Designing a minibinder against an OmpA family protein

The target is an OmpA family protein from bacteria, which may be a single domain of the full protein.

Target sequence: MIVQQKGRIEALDSALKKKLLERVEELEKYASDFFGRLREVFANNPDIKVVGDRFVFQSEVLFASGEATLSAAGGGDLDKFAAVYRQLASRLPADLPVIIEVQGHTDRVPVRGRFPSNWELSTARAQQVVNYLIQQGIPPERLAAVGMAEYHPIDPADNAEAYRRNRRIELKITSR

Starting binder sequence, the first reference: MSEREEVLERMLKEFAKGLFLYTASGDRRKFDEYIEKVRRKIKDPEDRRDFEEMAELLIEKVFG

This is the structural model for those sequences.
């Protein structure tokens, strides 16, 4: 019987272990700089917040009621996000599978007008944000669009303030 | 890339997702929960053990 075996990571050649550790340091530094910079850029904007692993824009900032066309002000806020991404993109390892998942969310009020449901509205909004970010220089392979409709409220209360918080676009920095 | 290198790259990718959860929230528990979730999903016992060992090494570097 083999009495003891080294773990396969411990058995790695020391040069390879050093490379793994260096890459993790680079990843941690990039992530810290990226989120730190976003918080600085948006420090005085009450409509844009970092919540958990998400960067949150209120829908009223980005879109007219019931619509998926970005407003001029919404474009401006997305420009700031894209600028931070571009400033730090050269520091992102090319093989890091980081993506920005753009999620559309609504309140529970049924949509009226051109969209048949909050599924279509939230998805169209997410897609429009993705299209805009591509135009601003974020590589398409770094982006995904997701419609979540009304089923994932950040505030489940049944009042106007909760509904406003739930009407949002979330940019989730994650890995594919 | 060798099969071994592919496995290590997948593990680093999952660790990086955990780091983004931590840096986004400032909450070490979100990182720990994610890493445990990844560990439980690994089907091959040798790969699971490798992930545990790699995670311990990298955690010490980042948080130690």
């Amino acid at each position: 019987m083999i009495v003891q075996q080294k773990g396969r990571i411990e058995a790695l050649d020391s040069a390879l272990k050093k490379k793994l550790l260096e890459r993790v340091e680079e990843l941690e530094k990039y992530a810290s700089d990226f989120f730190g910079r976003l918080r600085e850029v948006f420090a005085n904007n009450p409509d844009i917040k970092v919540v958990g692993d998400r960067f949150v824009f209120q829908s009223e900032v980005l879109f007219a009621s019931g619509e998926a066309t970005l407003s001029a002000a919404g474009g401006g806020d997305l420009d700031k996000f894209a600028a931070v991404y571009r400033q730090l993109a050269s520091r992102l390892p090319a093989d890091l599978p980081v993506i920005i998942e753009v999620q559309g969310h609504t309140d529970r009020v049924p949509v009226r007008g051109r969209f048949p449901s909050n599924w279509e509205l939230s998805t169209a909004r997410a897609q429009q944000v993705v299209n805009y970010l591509i135009q601003q220089g974020i590589p398409p392979e770094r982006l995904a669009a997701v419609g979540m409709a009304e089923y994932h409220p950040i505030d489940p209360a049944d009042n106007a303030e909760a509904y406003r918080r739930n009407r949002r676009i979330e940019l989730k920095i994650t890995s594919r | 890339m060798s099969e071994r290198e592919e496995v290590l790259e997948r593990m680093l990718k999952e660790f990086a997702k955990g780091l983004f959860l931590y840096t986004a929230s400032g909450d070490r528990r979100k990182f720990d929960e994610y890493i445990e979730k990844v560990r439980r999903k690994i089907k091959d016992p040798e790969d699971r053990r490798d992930f545990e060992e790699m995670a311990e090494l990298l955690i010490e570097k980042v948080f130690g």

Every structure and every outcome below was computed; none was measured in an assay.

1. The first design carried two mutations, A to Y at position 24 and E to N at position 53. The double variant was predicted to bind more weakly than the reference, which stayed as it was. In the reference, A24, on the binder's helix 1, rested against target F35, and its backbone hydrogen-bonded to target R39. E53, on helix 3, used its side chain to hydrogen-bond to the backbone of target R8, I9 and E10, although its negative charge also lay near that of E10. The variant could not be placed on the target with confidence, so its new contacts cannot be read. Tyrosine is far larger than alanine and may not have fitted, but the two mutations were not tested apart.

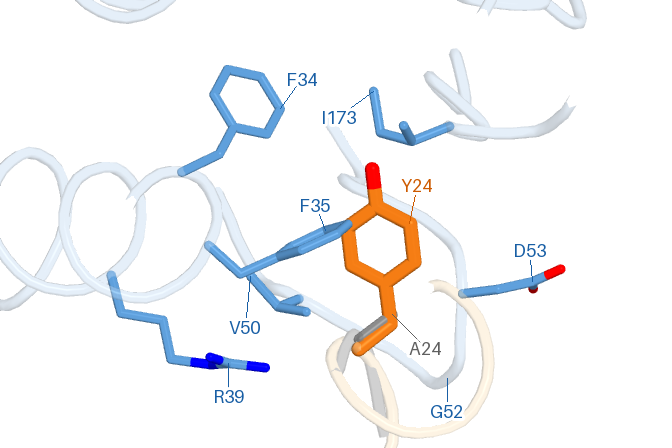
A to Y at position 24, with the old side chain in gray, the new one in orange and target residues F34, F35, R39, V50, G52, D53 and I173 in blue, the variant laid onto the earlier pose. Each close-up shows one of several predicted models, with close polar atoms joined by dashes; the description keeps to bonds found in a majority of the models.

2. The next design changed T to M at position 23, on helix 1. On this prediction, the mutation would make binding no different, and T23 was kept. The threonine had touched target A31. The methionine reached further, touching target E28, A31 and F35. Elsewhere, binder K13 gained a contact with target D95, while E53 lost one with target E10. The longer side chain presumably found more surface, but the added contact brought no predicted gain.

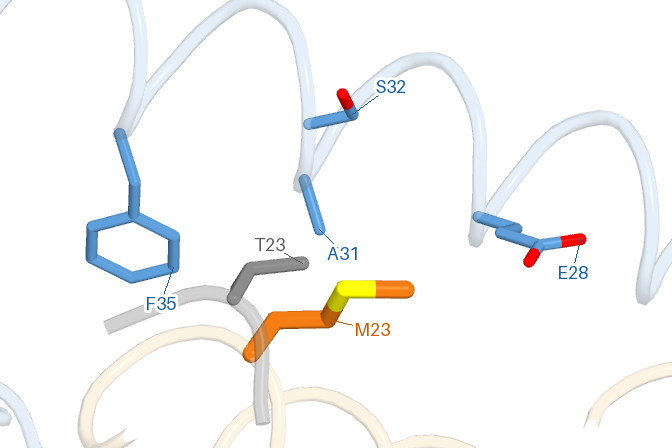
T to M at position 23, with target residues E28, A31, S32 and F35.

3. The mutation here was R to A at position 4, near the start of helix 1. The variant behaved, in the model, as an improved binder, and A4 was carried forward. R4 had lain against target R8, its side chain hydrogen-bonded to that residue's backbone, with two positive charges close together. A4 instead touched target L12. Binder E5, L8 and L12 gained contacts with target L16, L20 and L20 respectively, while E53 lost several of its own. Relief of the repulsion between the two arginines is a likely reason.

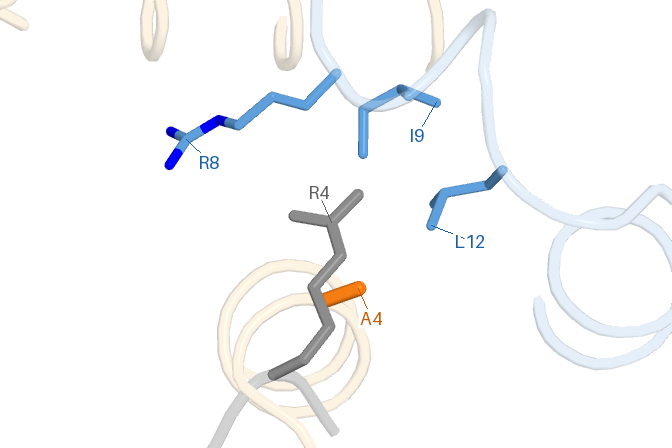
R to A at position 4, with target residues R8, I9 and L12.

4. Two helix 1 mutations came together: L to K at position 12 and T to H at position 23. The double variant was predicted to bind more tightly than the reference, and both mutations were carried forward. L12 had touched only target L20. K12 lay along target L20, R23 and V24 and formed a salt bridge with target D95, despite sitting near the like charge of R23. H23 kept the threonine's contacts with target A31 and S32 and its backbone hydrogen bond to R39, and added a hydrogen bond to target E28. Both new side chains thus found an acidic partner, which may explain the gain, though it cannot be divided between them.

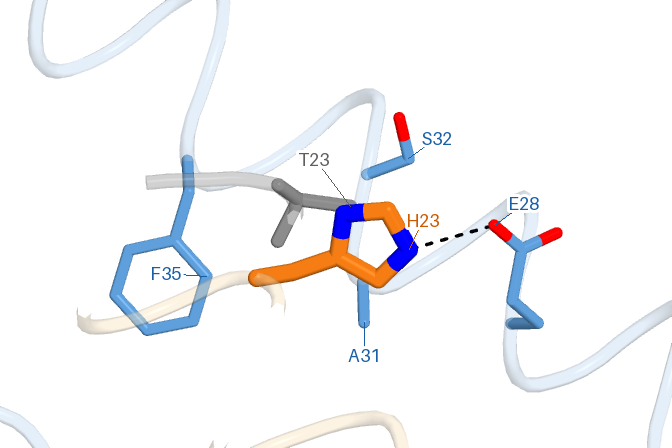
T to H at position 23, with target residues E28, A31, S32 and F35.

5. This design changed L to P at position 19, within helix 1. On this prediction, the mutation would make binding much weaker, and L19 was kept. The leucine had rested against target E28. With proline in its place, the binder had no reliable placement on the target. Proline disrupts helices, so the damage probably reached well beyond one side chain.

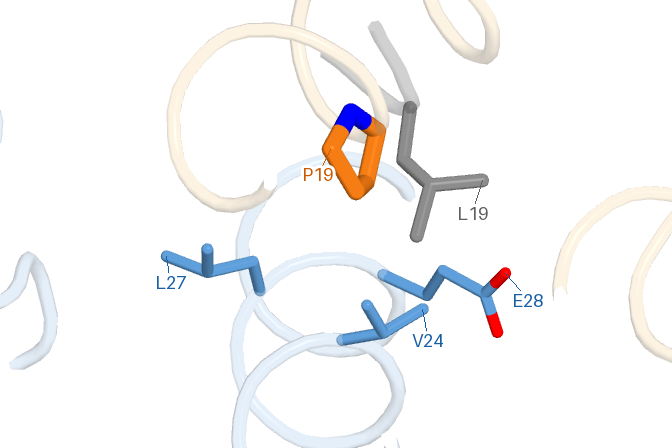
L to P at position 19, with target residues V24, L27 and E28.

6. Position 12 was changed again, from K to R. The variant behaved, in the model, as a badly compromised binder, and K12 was kept. R12 preserved the positive charge, the salt bridge with target D95 and the contacts with target R23 and V24, but lost the one with L20. Binder E9 now sat near the like charge of D95, while K17 gained a hydrogen bond to the backbone of target R176. These modest changes do not explain so large a predicted loss.

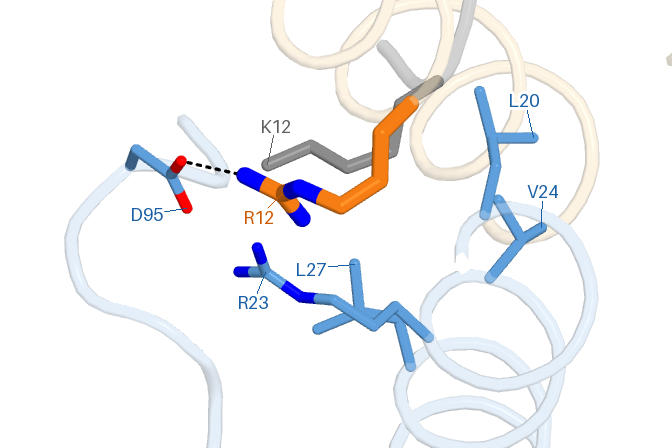
K to R at position 12, with target residues L20, R23, V24, L27 and D95.

7. The same lysine was next replaced by valine, K to V at position 12. The variant was predicted to bind more weakly than the reference, so K12 stayed. V12 still touched target L20, R23 and V24, but the salt bridge with target D95 was gone. Binder E46 and D50 gained salt bridges with target R8, and K17 a hydrogen bond to the backbone of R176. In exchange, L8, M54 and V62 lost contacts with target L16, K17 and E28. An uncharged side chain cannot pair with D95, which probably contributed to the loss.

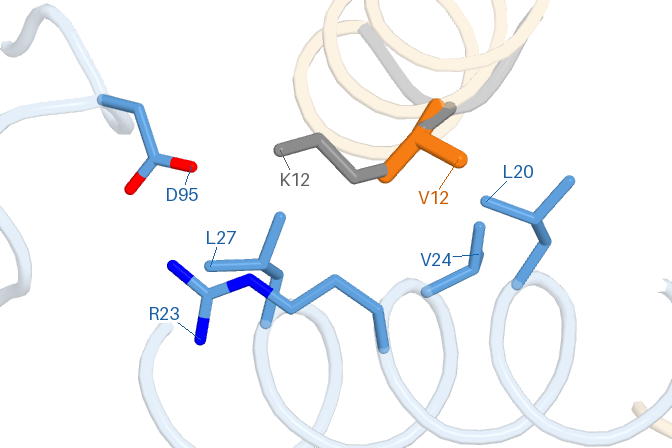
K to V at position 12, with target residues L20, R23, V24, L27 and D95.

8. Position 4 was revisited with A to R, which restored the starting residue in a binder that now carried K12 and H23. On this prediction, the mutation would make binding stronger, and R4 was carried forward. A4 had touched only target L12. R4 now formed a salt bridge with target D13, though it also lay near the like charge of target K17. Binder D50 paired with K17 while sitting close to D13. The same arginine had earlier faced target R8; an acidic neighbor suits its charge better, which fits both results.

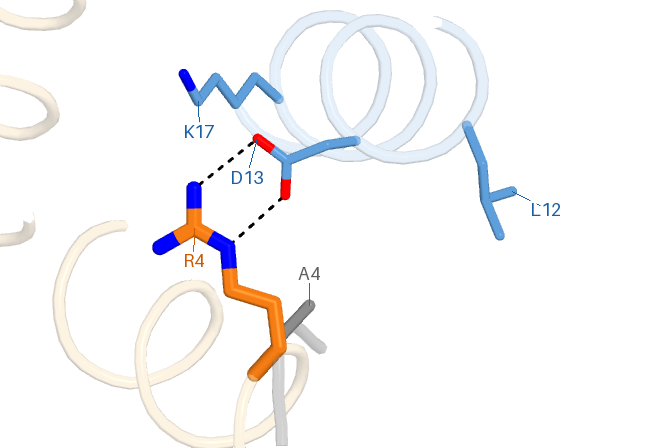
A to R at position 4, with target residues L12, D13 and K17.

9. Four helix 1 mutations were combined: K to R at position 12, K to R at position 17, G to A at position 18 and H to N at position 23. The variant behaved, in the model, as a badly compromised binder, and none was kept. R12 held its salt bridge with target D95 and its neighboring contacts. K17 had hydrogen-bonded to the backbone of target S175; R17 made only faint contact with target L96, P97 and S175. Position 18 had no steady contact before or after. N23 lost the hydrogen bond to target E28 but kept the backbone one to R39. K to R at position 12 had already been predicted harmful alone, against an earlier reference, so it may account for much of the loss, but the other shares are unknown.

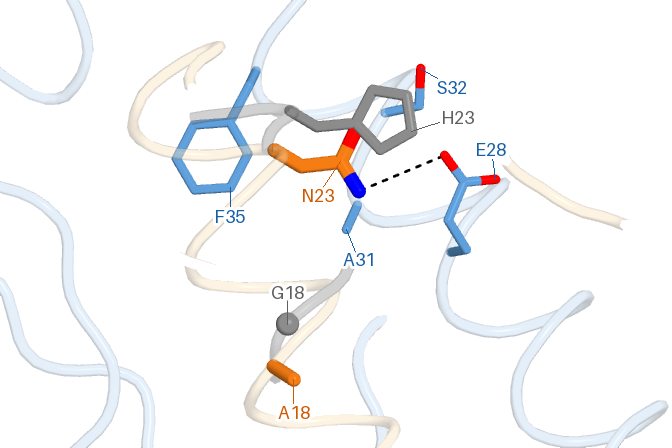
H to N at position 23 and G to A at position 18, with target residues E28, A31, S32 and F35.

10. This design joined R to N at position 4 with three helix 3 mutations: E to Q at position 53, L to I at position 57 and L to I at position 58. The combination was predicted to bind far more weakly than the reference, which was left unchanged. N4 touched target L12 and no longer paired with D13. Q53 gained a hydrogen bond to target E10, where E53 had only grazed K17. I57 and I58 kept their predecessors' contacts with target L21 and V24. Binder F15, however, lost its contact with V24. The missing charge pair at D13 is the clearest loss, though the four mutations cannot be separated.

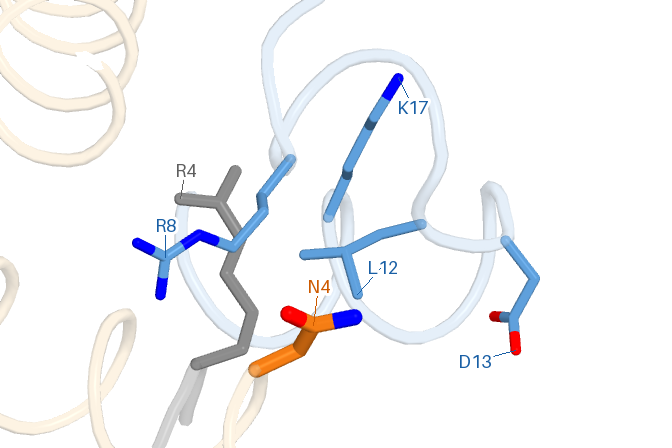
R to N at position 4, with target residues R8, L12, D13 and K17.

11. Here V became Y at position 62, near the end of helix 3. On this prediction, the mutation would make binding no different, and V62 was retained. The valine had touched target E28; the larger tyrosine reached both E25 and E28. Nearby, binder L58 gained a contact with target L21 as L57 lost one. That exchange may be why the wider reach of Y62 had no net effect.

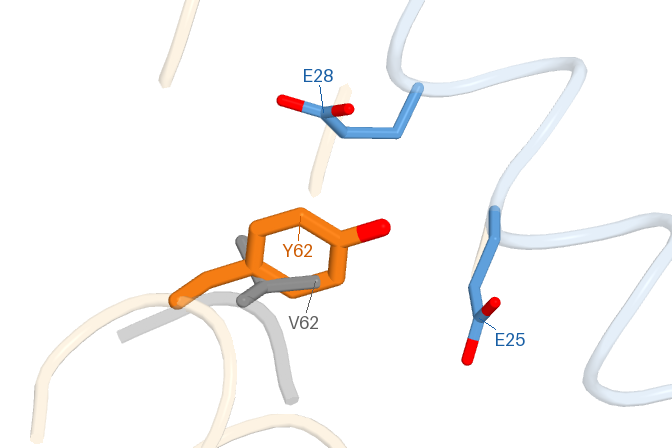
V to Y at position 62, with target residues E25 and E28.

12. Four mutations were made at once: E to D at position 14, G to D at position 26, L to M at position 57 and V to Y at position 62. The variant behaved, in the model, as an improved binder, and all four were carried forward. D14, like E14, had no steady contact with the target. D26, in a loop, lost a faint touch on target R39. M57 stayed against target L21, and Y62 against E28. Binder M54 and L58 gained contacts with target L20 and L21, while A24 lost one with D53. Y62 alone had made no predicted difference, so the gain lies with the other three or with the combination. The contacts do not say which.

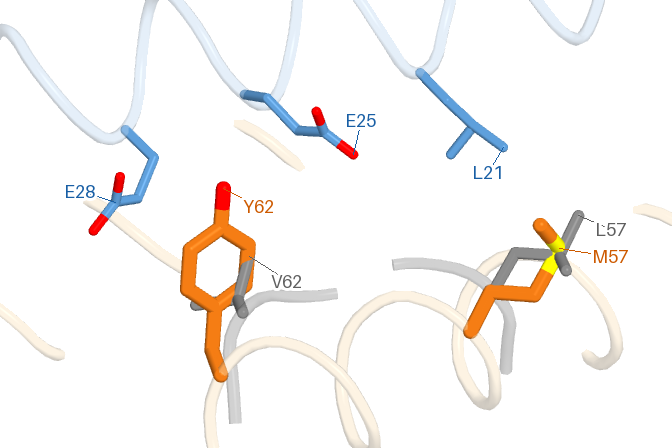
V to Y at position 62 and L to M at position 57, with target residues L21, E25 and E28.

13. The mutation was F to H at position 20, on helix 1. The variant was predicted to bind far more weakly than the reference, and F20 was kept. The phenylalanine had lain against target F35, L96, V98, I173, T174 and S175. In the model the binder shifted, leaving H20 against target F35 and D53, with a side-chain hydrogen bond to the backbone of G52. K17 gained a salt bridge with D53, but K12 lost its pairing with D95, and H23 its contacts with A31 and S32. Histidine is more polar than phenylalanine and probably suits this largely hydrophobic surface less well.

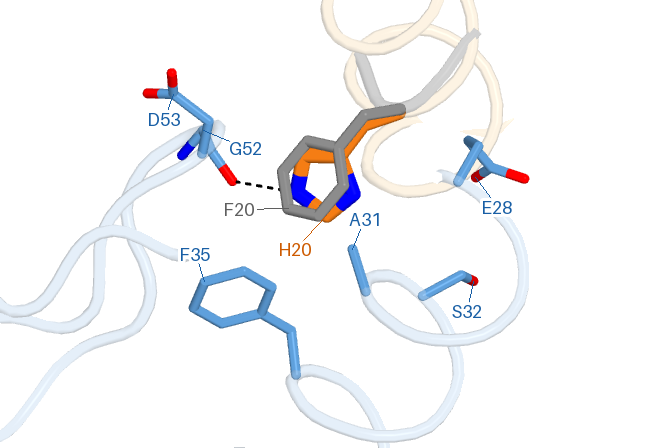
F to H at position 20, with target residues E28, A31, S32, F35, G52 and D53, the old binder laid onto the new pose.

14. Two helix 1 mutations were paired, R to H at position 4 and F to L at position 20. On this prediction, the pair would make binding weaker, and neither was kept. H4 hydrogen-bonded to target D13 but did not form the salt bridge that R4 had made. L20 kept most of the phenylalanine's contacts, lost I173 and gained P97. Leucine lacks the aromatic ring and fills less space, which may have mattered, but the effects of the two mutations remain mixed.

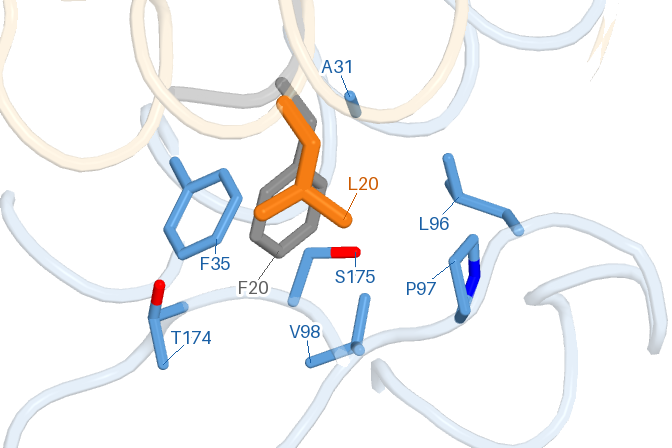
F to L at position 20, with target residues A31, F35, L96, P97, V98, T174 and S175.

15. Neighboring positions changed here: R to F at position 4 and E to A at position 5. The variant behaved, in the model, as a badly compromised binder, and R4 and E5 stayed. F4 left target D13 and lay against R8. A5 lost the contact E5 had made with target L16. Binder D47 and D50 formed new salt bridges with R8, while M57 lost its contact with L21. Phenylalanine cannot pair with the charge of D13, a plausible part of the loss, though the share due to position 5 is unknown.

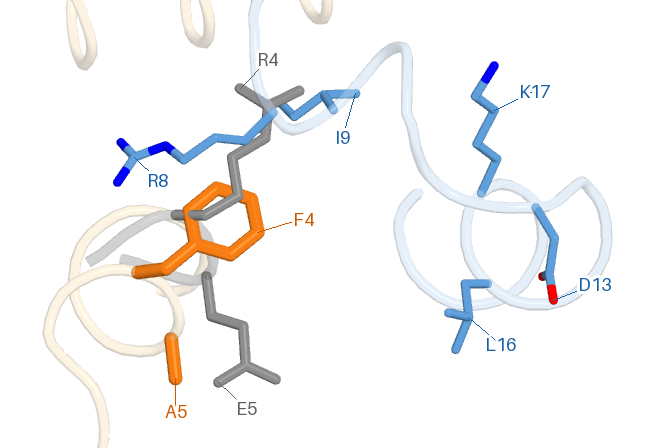
R to F at position 4 and E to A at position 5, with target residues R8, I9, D13, L16 and K17.

16. Four mutations spanned both helices: E to D at position 5, M to G at position 11, L to K at position 19 and K to F at position 61. The combination was predicted to bind far more weakly than the reference, and none was carried forward. Previously, E5 had touched target L16, M11 had grazed L20, L19 had rested on E28, and K61 had formed a salt bridge with E25. The variant had no trustworthy placement, so the replacements' contacts are unknown. Glycine makes helices more flexible, which may have contributed, but nothing here isolates a cause.

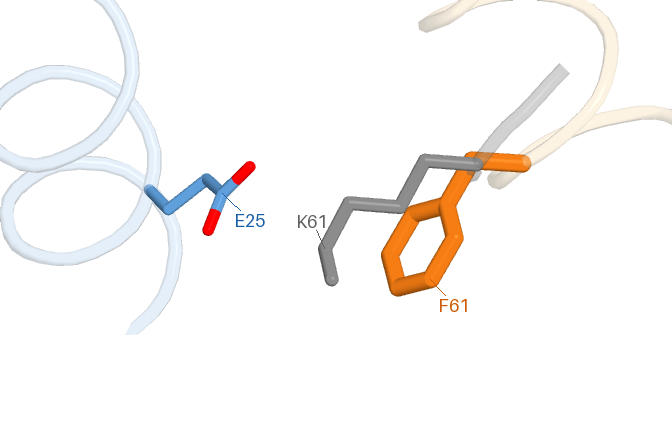
K to F at position 61, with target residue E25, the variant laid onto the earlier pose.

17. This design combined A to G at position 16, M to F at position 54, L to E at position 58 and K to R at position 61. On this prediction, the set would make binding much weaker, and the reference stood. A16 had touched target L27; M54 had covered K17, L20 and L21; L58 had sat against L21 and V24; K61 had paired with E25. Again the model gave no dependable placement. Putting a charged glutamate where leucine had met two hydrophobic residues is a likely contributor, but the four were not separated.

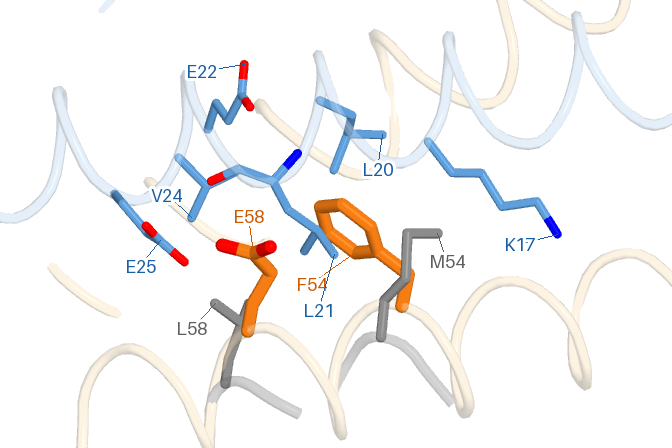
M to F at position 54 and L to E at position 58, with target residues K17, L20, L21, E22, V24 and E25, the variant laid onto the earlier pose.

18. The mutations were R to Y at position 4 and K to V at position 12. The double variant behaved, in the model, as a badly compromised binder, and neither was kept. Y4 still hydrogen-bonded to target D13 and lay against it, but without a salt bridge. V12 kept its contacts with target L20, R23 and V24 but lost the pairing with D95. Binder F20 gained a contact with target A31, and M54 lost one with K17. Two positive charges that had faced acidic residues were gone, which probably weakened the predicted interface.

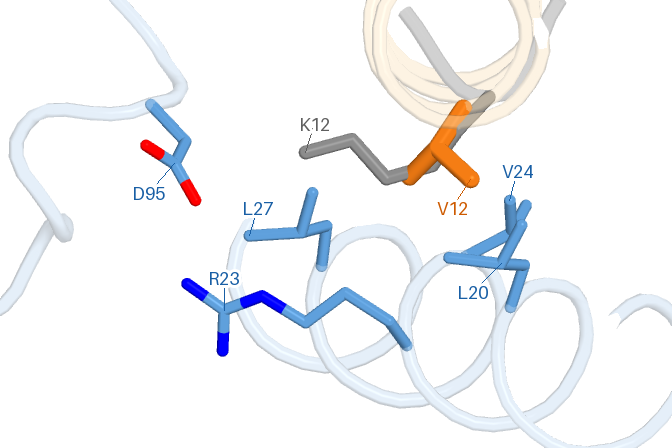
K to V at position 12, with target residues L20, R23, V24, L27 and D95.

The best design overall was the one reached in paragraph 12, predicted to bind far more strongly than the starting binder. It differs from the start by K12, D14, H23, D26, M57 and Y62; position 4 is arginine again, as it was at the outset.

Final binder sequence: MSEREEVLERMKKDFAKGLFLYHASDDRRKFDEYIEKVRRKIKDPEDRRDFEEMAEMLIEKYFG

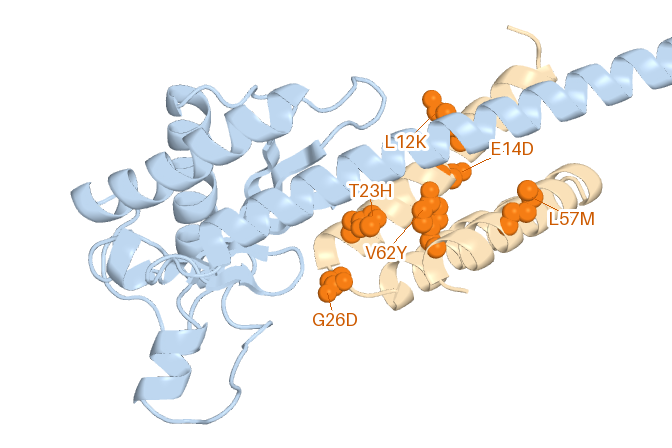
The whole final complex, with the target in pale blue, the binder in pale orange and the side chains that differ from the start as orange spheres.

What does this target want from a binder? The predictions favor a helix 1 that sets a large aromatic side chain among hydrophobic residues and positive charges opposite acidic ones. At position 20, phenylalanine covers target F35, L96, V98 and I173. Histidine alone was predicted to be much worse there, and leucine was worse in a pair. At position 12, lysine is favored, reaching target D95 while lying along L20, R23 and V24. Valine loses the charge pair, yet arginine keeps it and still did badly, so charge alone is not enough. At position 4, arginine is favored when it meets target D13, but not when it faces R8. Asparagine, histidine, phenylalanine and tyrosine all appeared there in weaker designs, always alongside other mutations.

Position 23 tolerates some variety. Histidine, which can hydrogen-bond to target E28, arrived in an improved pair, while methionine in place of threonine changed nothing. On helix 3, the final model places hydrophobic side chains at positions 54, 57 and 58 against target L20, L21 and V24, and a lysine at position 61 opposite E25. Support for these is weaker, because their replacements were tested only in groups. Position 62 accepted valine or tyrosine equally when tested alone.

The predictions advise most clearly against proline at position 19 in helix 1 and against a polar replacement for F20. They also caution against giving up the charge pairs with D13 and D95, and, less certainly, against a bulky residue at position 24 or an acidic one at position 58.